Reading a Binding Site One Substitution at a Time

A glutamate follows a run of greasy residues on one strand of this target, and an arginine lies two places further along. A binder here has to cover oily surface while dealing with both signs of charge.

The target is phosphoglycerate kinase from Stenotrophomonas, an enzyme of glycolysis; the chain shown may be only one domain of it. The binder is an antibody Fv, with a heavy chain and a light chain. Structures and outcomes alike are computed: each label sums up how a structure prediction model sees the interface, and none is a lab result.

Target sequence: MGLDMFAGKTRKDVVDNTAVPIMEWRKHPDLHGYMQALYASRSGCKDPMKFNKKPLFLSRQDLEDLRQAVLSGQLPKTEGHFFGESLPEEQHFDLIFIDGACRLIDQGWNVFYDSWW
Starting binder, heavy chain then light chain: VH: DVQLQESGPSLVKPSQTLSLTCSVTGDSVERRYWSWIRKFPGNRLEYMGYVSYSGSTYYNPSLKSRISITRDTSKNQYYLDLNSVTTEDTATYYCANWELQYWGQGTLVTVSA VL: DIVLTQSPATLSVTPGNSVSLSCRASQSVTYYLHWYQQKSHESPRLLIKYASYLVSGIPSRFSGSGSGTDFTLSINSVETEDFGMYFCQQSLDQPYTFGGGTKLEIK

Structure prediction before any mutation:
């Protein structure tokens, strides 16, 4: 058991069974912490446990902001039960995710982050 | 590490249903995504679809009306059913994880009268 | 569907020489392009993921490059164990698609 992290795409404004996965991370808590902070800023909900299994849609601007955070080393240092530790090579896969997601948004898809722990 | 193994009949008659089982060890079919892929004579690979951790499925549109992928979490297995087969469905069938990093050994299914 | 076109279809090489295999996509897949080796009677073996990332356990003589629509798998100093089929596969859009393959054979 531990942190499972996914990104997906859908043509809809909600995540249902038609959503398609596009990326998976194993134990990248610093990316998760970034996403949790973004979720909290939008929902007003500060309880991290309320983010569990809650999809977070990412706009093109959100992805560009994330890119700058990744490139500048500003993902928040994040801990949790069985979350593990973010490794340096995850930065590169983060940038790969962002490039793919931006392409998909330009093609009319909606992109989201989802997780469970 | 994750291991996958296909099982099922090697010969199926036209118009019948091709049914295969993938047995998974080292991970749970309740997590992540689990795929079926087939390789035709002549080295053409086709991604058939997946079943997800929630039980949701994706099917290649080329197969949508004929394909079903299901799972049994108590046996840690997932399944392929392909209805109304023809000789053009003769192929080696593989199960694999979603990332297509871990593959079963493959099973040749021949569709012949 | 995104079509992946591999060239050449067959590549004959003497062990010790270096080779490059090409994969071209009908539309951009960014970096979502992966390379597999498949020997006779074996399952595909993932070599390179996301265009250039060597999978753990794969010999360092394998490398990948490219992005968008044009990708290359390179093998420095081919060994006899390297002969077989090589496939590219894209994972940006469903259905995932594979190239038609390049057969690497002894000259």
């Amino acid at each position: 058991m531990g942190l499972d992290m996914f990104a997906g795409k859908t043509r809809k404004d909600v995540v249902d069974n038609t959503a398609v996965p596009i990326m998976e991370w194993r134990k990248h808590p610093d990316l998760h912490g970034y996403m949790q902070a973004l979720y909290a800023s939008r929902s007003g909900c500060k309880d991290p446990m309320k983010f569990n299994k809650k999809p977070l849609f990412l706009s093109r601007q959100d992805l560009e902001d994330l890119r700058q955070a990744v490139l500048s080393g500003q993902l928040p240092k994040t801990e949790g039960h069985f979350f593990g530790e973010s490794l340096p090579e995850e930065q590169h896969f983060d940038l790969i995710f962002i490039d793919g997601a931006c392409r998909l948004i330009d093609q009319g898809w909606n992109v989201f982050y989802d997780s469970w722990w | 590490d994750v291991q996958l193994q296909e099982s099922g009949p090697s010969l199926v008659k036209p118009s019948q249903t091709l049914s295969l089982t993938c047995s998974v060890t080292g991970d749970s079919v309740e997590r992540r995504y689990w795929s079926w892929i087939r390789k035709f004579p002549g080295n053409r690979l086709e991604y058939m679809g997946y079943v997800s951790y929630s039980g949701s499925t994706y099917y290649n549109p080329s197969l949508k009306s004929r394909i079903s992928i299901t799972r049994d979490t108590s046996k840690n297995q997932y399944y392929l059913d392909l209805n109304s087969v023809t000789t053009e469905d003769t192929a080696t069938y593989y199960c694999a994880n979603w990332e297509l990093q871990y593959w079963g050994q493959g099973t040749l299914v021949t569709v012949s009268a | 569907d995104i079509v992946l076109t591999q060239s050449p279809a067959t590549l004959s090489v003497t062990p010790g020489n270096s080779v490059s295999l090409s994969c071209r996509a009908s539309q951009s897949v960014t970096y979502y392009l992966h390379w597999y080796q498949q020997k006779s009677h074996e399952s595909p073996r993932l070599l390179i993921k996301y265009a250039s990332y060597l999978v753990s356990g794969i010999p360092s003589r394998f490398s990948g490059s490219g992005s968008g629509t044009d990708f290359t798998l390179s093998i420095n100093s081919v060994e006899t164990e390297d002969f077989g089929m090589y496939f590219c596969q894209q994972s940006l859009d469903q259905p995932y698609t594979f190239g038609g393959g390049t057969k690497l054979e002894i000259k």

Residues are counted sequentially along each chain shown, not by an antibody numbering scheme. The glutamate is target E24, the arginine is target R26, and the greasy run is V20, P21, I22 and M23. In the starting model, heavy-chain W98 lies over P21 to E24, and heavy-chain R31 and R32 pair with target acids. The light chain covers a helical patch that includes F93, I96, G100 and R103, and reaches K9. Each mutant below is built on the best design so far.

1. Problem: How would binding to the target shift if the binder took on heavy-chain Y53→R, in the second heavy-chain loop? Solution: It would probably strengthen, and the mutant becomes the best design so far. The original tyrosine rests on target W116. The arginine keeps that contact, reaches target F6 and forms a salt bridge with target D4. A likely reason is that a long, positive side chain can serve the aromatic ring and the nearby acid together.

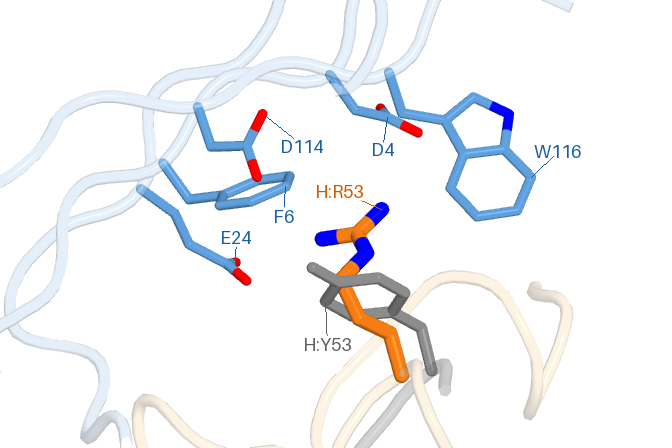
Heavy-chain Y53→R, with the old side chain in gray, the new one in orange and target residues D4, F6, E24, D114 and W116 in blue. These views use one predicted model apiece and draw its polar contacts as dashes; the text counts only contacts that most of the models share.

2. Problem: Were the binder to carry heavy-chain S56→L + light-chain S28→D + light-chain L92→D, how would it fare against the target relative to the best design so far? Solution: Likely far worse, so the best design stays as it was. Light-chain D92 keeps its backbone hydrogen bond to target K9 and gains a salt bridge with target R103, but it gives up the leucine's packing against G100 and L104. Light-chain D28 gains a backbone hydrogen bond to R103, and heavy-chain L56 touches D16 as well as N17. Light-chain Y32 also loses M23 and I96. The lost greasy contact may outweigh the added charge, though three substitutions together cannot be separated.

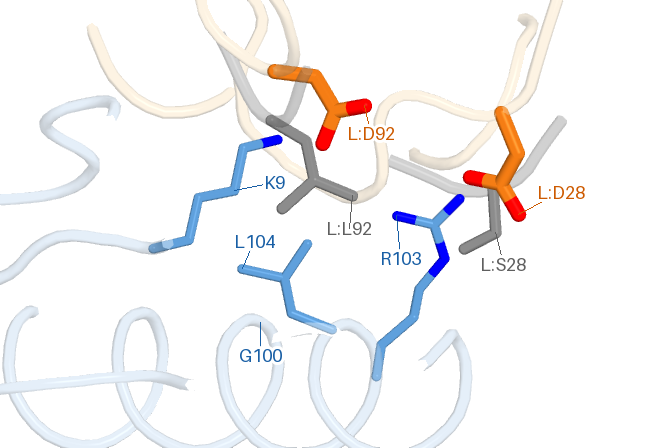
Light-chain L92→D and S28→D near target residues K9, G100, R103 and L104.

3. Problem: How does light-chain T30→D + L92→W, in the first and third light-chain loops, change predicted affinity for the target? Solution: It probably raises it, and the mutant is the new best design so far. Light-chain D30 forms a salt bridge with target R103, where threonine only packed. Light-chain W92 keeps the backbone hydrogen bond to K9 and the packing on G100 and L104. Opposite charge at one position and a larger aromatic surface at the other plausibly help, but the pair shares the credit. There is a cost too: heavy-chain Y50 loses its side-chain hydrogen bond to the backbone of A19.

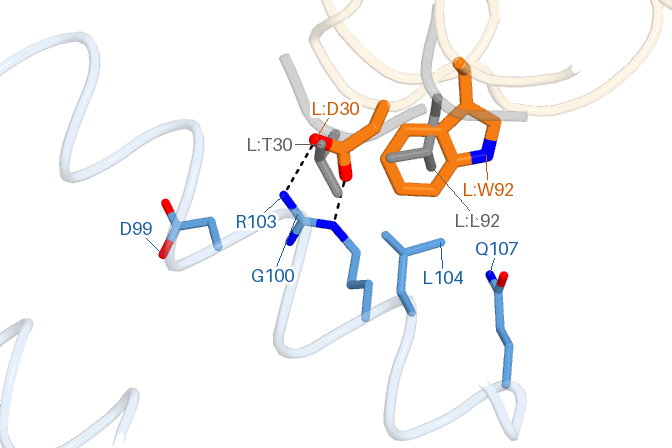
Light-chain L92→W and T30→D near target residues D99, G100, R103, L104 and Q107.

4. Problem: Is the heavy-chain D27→I + E30→K + Y50→K mutant a stronger or weaker binder than the best design so far? Solution: Weaker, by prediction, and it is set aside. Heavy-chain D27 forms a salt bridge with target R26, and isoleucine has no lasting contact in its place. Heavy-chain K30 still packs on W116, and K50 still packs on P21. The lost charge pair is the clearest change, so it is a reasonable suspect, but the other two substitutions may also contribute.

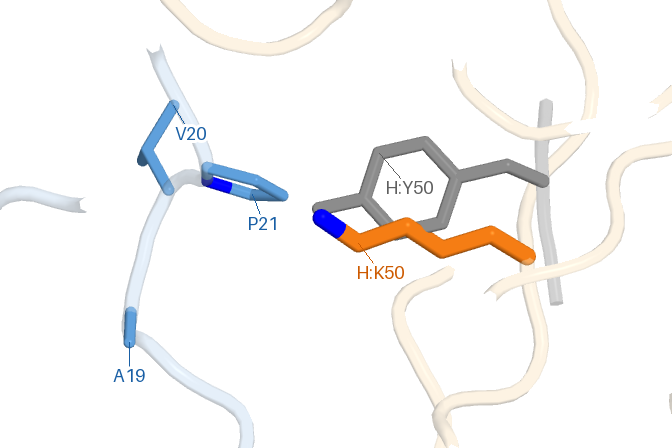
Heavy-chain Y50→K near target residues A19, V20 and P21.

5. Problem: How does heavy-chain R31→K + light-chain Y32→F alter the way the binder recognises the target? Solution: Recognition is predicted to worsen, and the best design so far is unchanged. Heavy-chain R31 has a salt bridge with D4, side-chain hydrogen bonds to the backbone of G2 and W116, and packing on M1 and W116; lysine keeps only the W116 packing. Light-chain F32 holds on to I96 but exchanges M23 for I22. Both positions change, so this mutant alone cannot say which one matters.

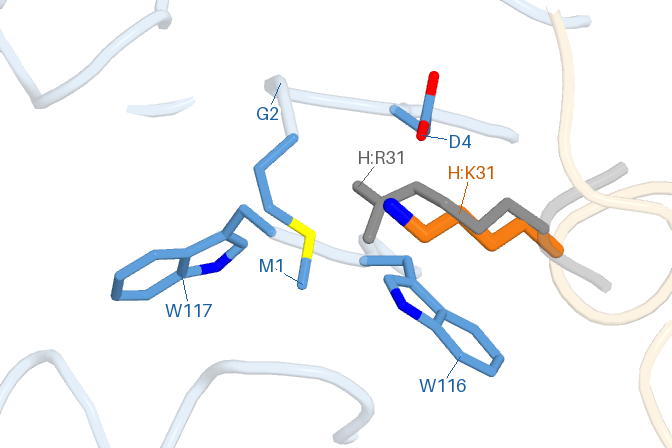
Heavy-chain R31→K near target residues M1, G2, D4, W116 and W117.

6. Problem: How would binding to the target shift if the binder took on heavy-chain D27→Q, in the first heavy-chain loop? Solution: It would likely weaken, and the substitution is not kept. Here one change stands alone. Aspartate pairs with target R26; glutamine, which is uncharged, makes no lasting contact. Heavy-chain R53 gains a salt bridge with D114, yet that does not rescue the prediction. Losing the negative charge opposite R26 is the likely cause, and it fits the earlier mutant that carried isoleucine here.

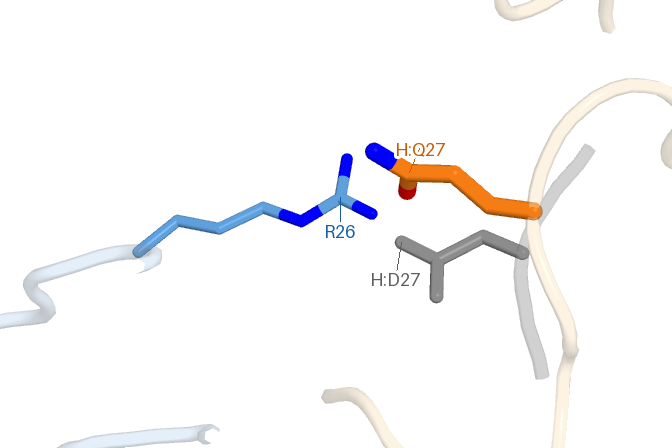
Heavy-chain D27→Q near target residue R26.

7. Problem: Were the binder to carry heavy-chain W98→F + light-chain W92→L, both in third loops, how would it fare against the target relative to the best design so far? Solution: Likely far worse, so nothing is carried forward. Heavy-chain W98 covers P21, I22, M23 and E24, while F98 keeps only P21. Light-chain L92 retains its backbone hydrogen bond to K9 and its packing on L104, but loses G100. Both replacements are smaller, and the lost surface is a probable reason. How the damage divides between them is unknown.

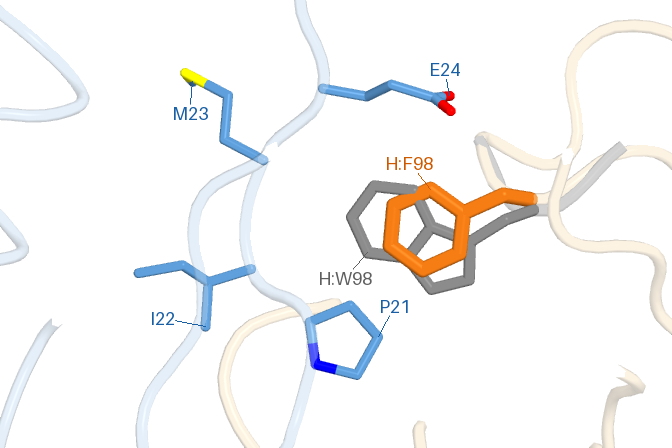
Heavy-chain W98→F near target residues P21, I22, M23 and E24.

8. Problem: How does heavy-chain E99→K + light-chain S52→H change predicted affinity for the target? Solution: It probably leaves it about unchanged, and the best design so far stays in place. Heavy-chain E99 sits close to target E24, two like charges side by side; K99 packs on E24 instead. Light-chain H52 gains packing and a hydrogen bond with target H92. Meanwhile heavy-chain S56 loses N17, and light-chain D30 and Y53 lose packing on R103 and H92. The gains look attractive, but the contacts do not settle why they bring no net benefit.

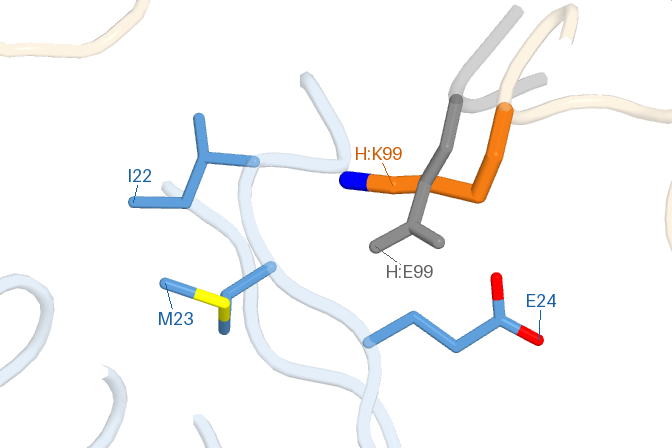
Heavy-chain E99→K near target residues I22, M23 and E24.

9. Problem: Is the heavy-chain R31→K + E99→Q + light-chain L54→S mutant a stronger or weaker binder than the best design so far? Solution: Stronger, by prediction, and it becomes the new best design so far. Heavy-chain Q99 only grazes target E24 but no longer sets a negative charge beside it, which may help, although lysine removed the same charge without a gain. Heavy-chain K31 keeps just its packing on M1, so the contacts do not explain any benefit there. Light-chain position 54 has no lasting contact before or after. Elsewhere, light-chain Y50 gains a side-chain hydrogen bond to the backbone of I22. The credit stays shared.

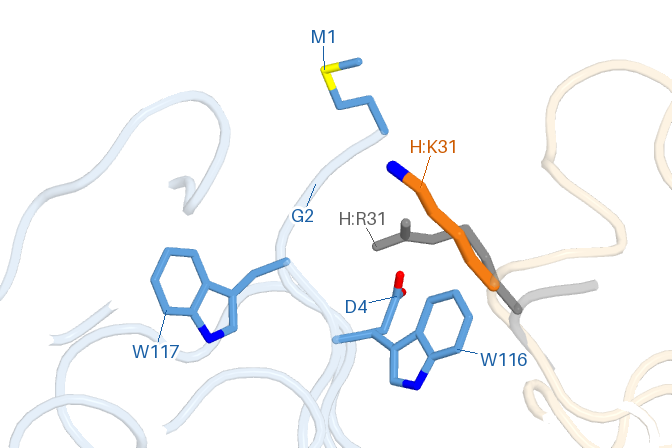
Heavy-chain R31→K near target residues M1, G2, D4, W116 and W117.

10. Problem: How does heavy-chain Y33→R + W98→R + light-chain Y32→F alter the way the binder recognises the target? Solution: Recognition is predicted to worsen greatly, and the mutant is dropped. Heavy-chain R33 and R98 both form salt bridges with target E24, but R98 abandons I22 and M23. Heavy-chain Y50 also loses P21, and light-chain Y50 loses its hydrogen bond to the backbone of I22. One possible reason is that, with R32 already there, a third positive charge around a single acid adds little. The three changes cannot be ranked here.

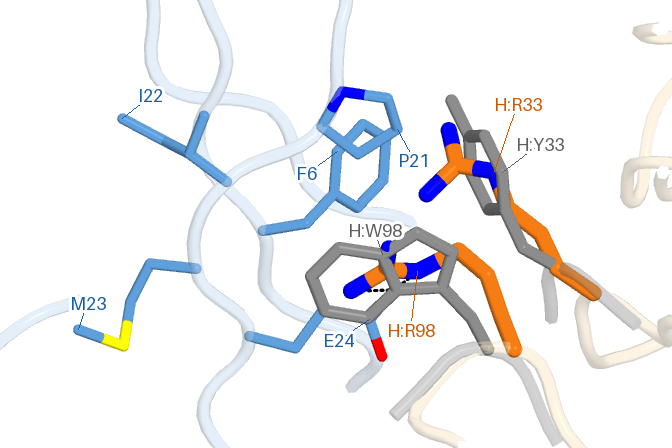
Heavy-chain W98→R and Y33→R near target residues F6, P21, I22, M23 and E24.

11. Problem: How would binding to the target shift if the binder took on heavy-chain S28→D + Y33→R, both in the first heavy-chain loop? Solution: It would probably not shift, and the best design so far remains. Position 28 has no lasting target contact with either residue. Heavy-chain Y33 packs on F6, while R33 packs on P21 instead, so one greasy contact replaces another. Heavy-chain R53 also regains its salt bridge with D4, without a predicted gain overall.

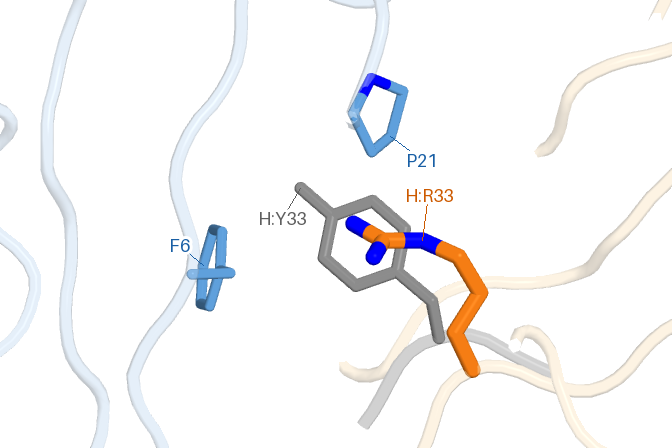
Heavy-chain Y33→R near target residues F6 and P21.

12. Problem: Were the binder to carry heavy-chain R32→G + W98→R, how would it fare against the target relative to the best design so far? Solution: Likely on par, so the best design is not replaced. Heavy-chain R32 pairs with D4 and E24, and glycine, with no side chain to offer, loses both. Heavy-chain R98 now forms the salt bridge with E24, along with a side-chain hydrogen bond to the backbone of P21, while giving up I22 and M23. Perhaps one arginine takes over part of the other's role, which would make the two changes compensate.

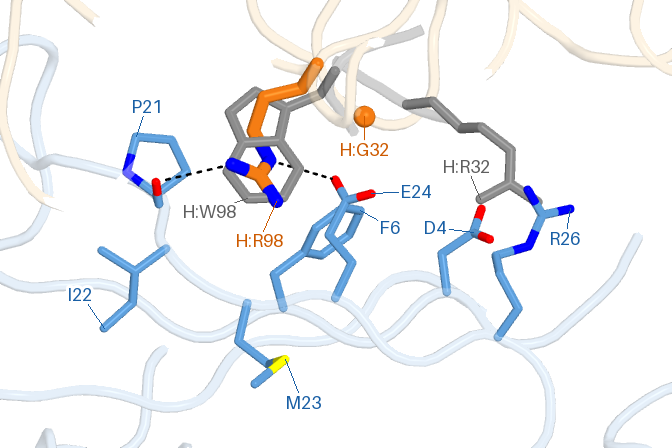
Heavy-chain W98→R and R32→G near target residues D4, F6, P21, I22, M23, E24 and R26.

13. Problem: How does heavy-chain R53→F + W98→M + Q99→Y change predicted affinity for the target? Solution: It probably lowers it, and the mutant is not kept. Heavy-chain F53 still packs on W116, but M98 merely brushes P21 where tryptophan covered four residues. Heavy-chain Y99 gains F6, M23 and E24, plus a side-chain hydrogen bond to the backbone of M23. These new contacts seem not to repay the loss of the broad aromatic surface at position 98, although the three effects are not isolated.

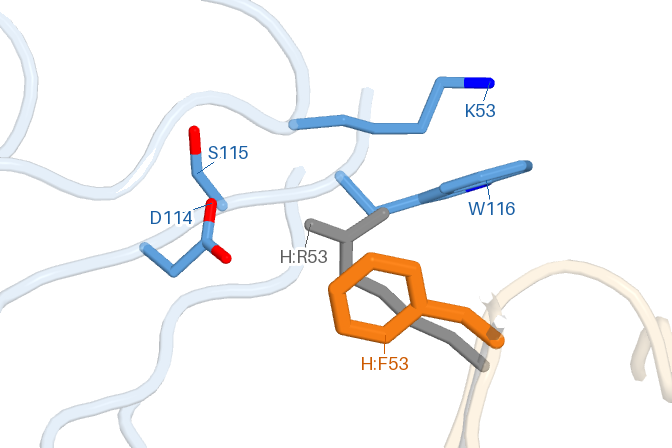
Heavy-chain R53→F near target residues K53, D114, S115 and W116.

14. Problem: Is the heavy-chain Y33→R mutant, with no other change, a stronger or weaker binder than the best design so far? Solution: Neither; it is predicted to be about on par, and the best design stays. The tyrosine's packing on F6 gives way to arginine packing on P21. A fair inference is that this position tolerates either an aromatic or a long charged side chain, since each finds a greasy neighbor.

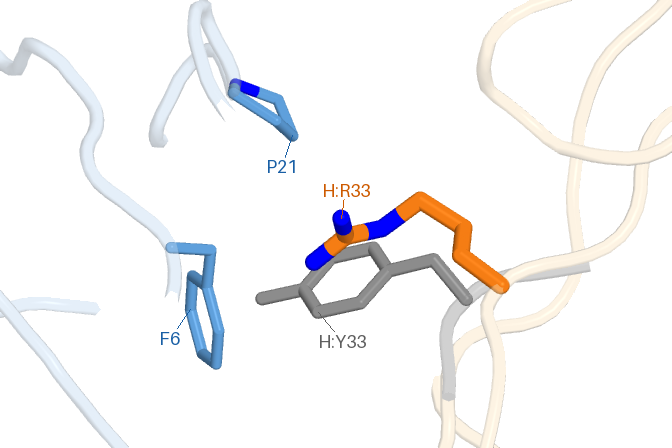
Heavy-chain Y33→R near target residues F6 and P21.

15. Problem: How does heavy-chain Y33→R + light-chain Y32→F alter the way the binder recognises the target? Solution: Recognition is predicted to worsen, and neither change is carried forward. Heavy-chain R33 packs on P21 and pairs with E24. Light-chain F32 keeps all three of its partners, I22, M23 and I96, but light-chain Y50 loses its hydrogen bond to the backbone of I22. Since heavy-chain Y33→R alone is about neutral, suspicion falls on the light-chain change, unless the two interact.

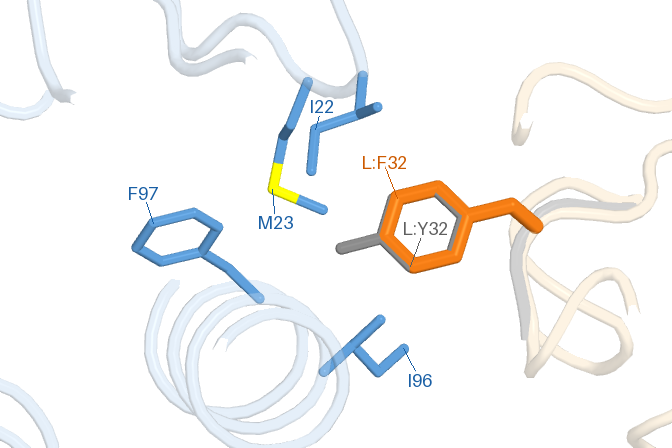
Light-chain Y32→F near target residues I22, M23, I96 and F97.

16. Problem: How would binding to the target shift if the binder took on light-chain Y32→F by itself? Solution: It would likely weaken, so tyrosine stays. Phenylalanine keeps M23 and I96 but loses I22, and light-chain Y50 again loses its hydrogen bond to the I22 backbone. The only chemical difference is a missing hydroxyl group. The tyrosine shows no hydrogen bond of its own to the target, so the effect may be indirect.

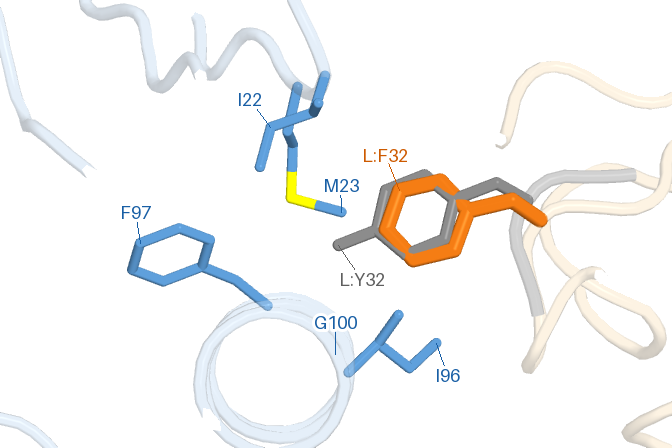
Light-chain Y32→F near target residues I22, M23, I96, F97 and G100.

17. Problem: Were the binder to carry heavy-chain R32→L + Y33→R, how would it fare against the target relative to the best design so far? Solution: Likely far worse, and the best design is left as it was. Heavy-chain L32 packs on D4 and F6 but cannot form the arginine's salt bridges with D4 and E24. Heavy-chain Y50 loses P21, and W98 loses I22 and M23. Because Y33→R alone is about neutral, the loss of positive charge at position 32 is the likelier cause; glycine there broke even only alongside a new arginine at 98.

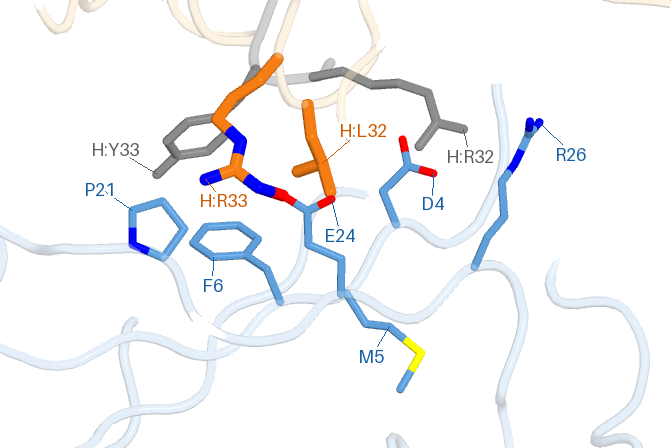
Heavy-chain R32→L and Y33→R near target residues D4, M5, F6, P21, E24 and R26.

The overall best is therefore the mutant from the ninth problem. It differs from the start by heavy-chain Y53→R, R31→K and E99→Q, and light-chain T30→D, L92→W and L54→S. It is predicted to bind far better than the starting design, and its modelled interface is confident.

Final binder, heavy chain then light chain: VH: DVQLQESGPSLVKPSQTLSLTCSVTGDSVEKRYWSWIRKFPGNRLEYMGYVSRSGSTYYNPSLKSRISITRDTSKNQYYLDLNSVTTEDTATYYCANWQLQYWGQGTLVTVSA VL: DIVLTQSPATLSVTPGNSVSLSCRASQSVDYYLHWYQQKSHESPRLLIKYASYSVSGIPSRFSGSGSGTDFTLSINSVETEDFGMYFCQQSWDQPYTFGGGTKLEIK

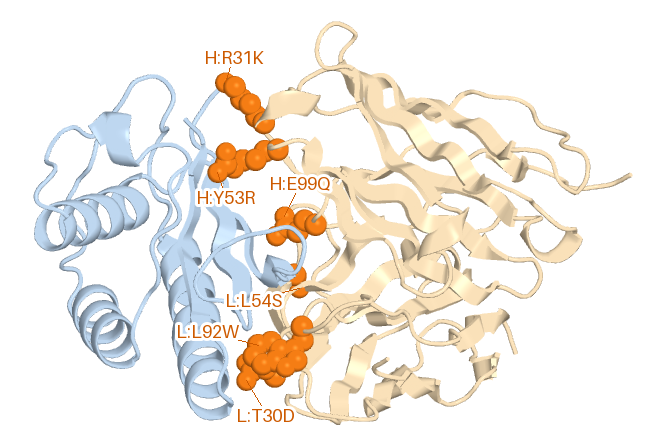
The whole final complex, with the target in pale blue, the binder in pale orange and the side chains that differ from the start as orange spheres.

What does this target want from a binder? The predictions favor a broad aromatic at heavy-chain 98, lying over P21 to E24. Phenylalanine and methionine there appear only in mutants predicted to be weaker, and arginine merely breaks even in one pairing. They favor a positive charge at heavy-chain 32 facing D4 and E24, though its loss seems bearable when arginine sits at 98. They also favor a negative charge at heavy-chain 27 facing R26, the one charge lesson here that rests on a substitution tested alone and lost. Arginine at heavy-chain 53 suits W116, with nearby acids in occasional reach.

On the light chain, tyrosine at 32 is favored over phenylalanine, even where the packing looks alike. Aspartate at 30 suits R103, and a large greasy residue at 92 suits G100 and L104, though these two improved the predicted outcome together. Heavy-chain 33 is forgiving. At heavy-chain 99, neutral glutamine sits in the best design, but its own share is unproven.

What the predictions advise against is trading greasy surface for charge over the oily strand, removing a charge that already has a partner, and assuming that a new contact must raise the predicted binding strength.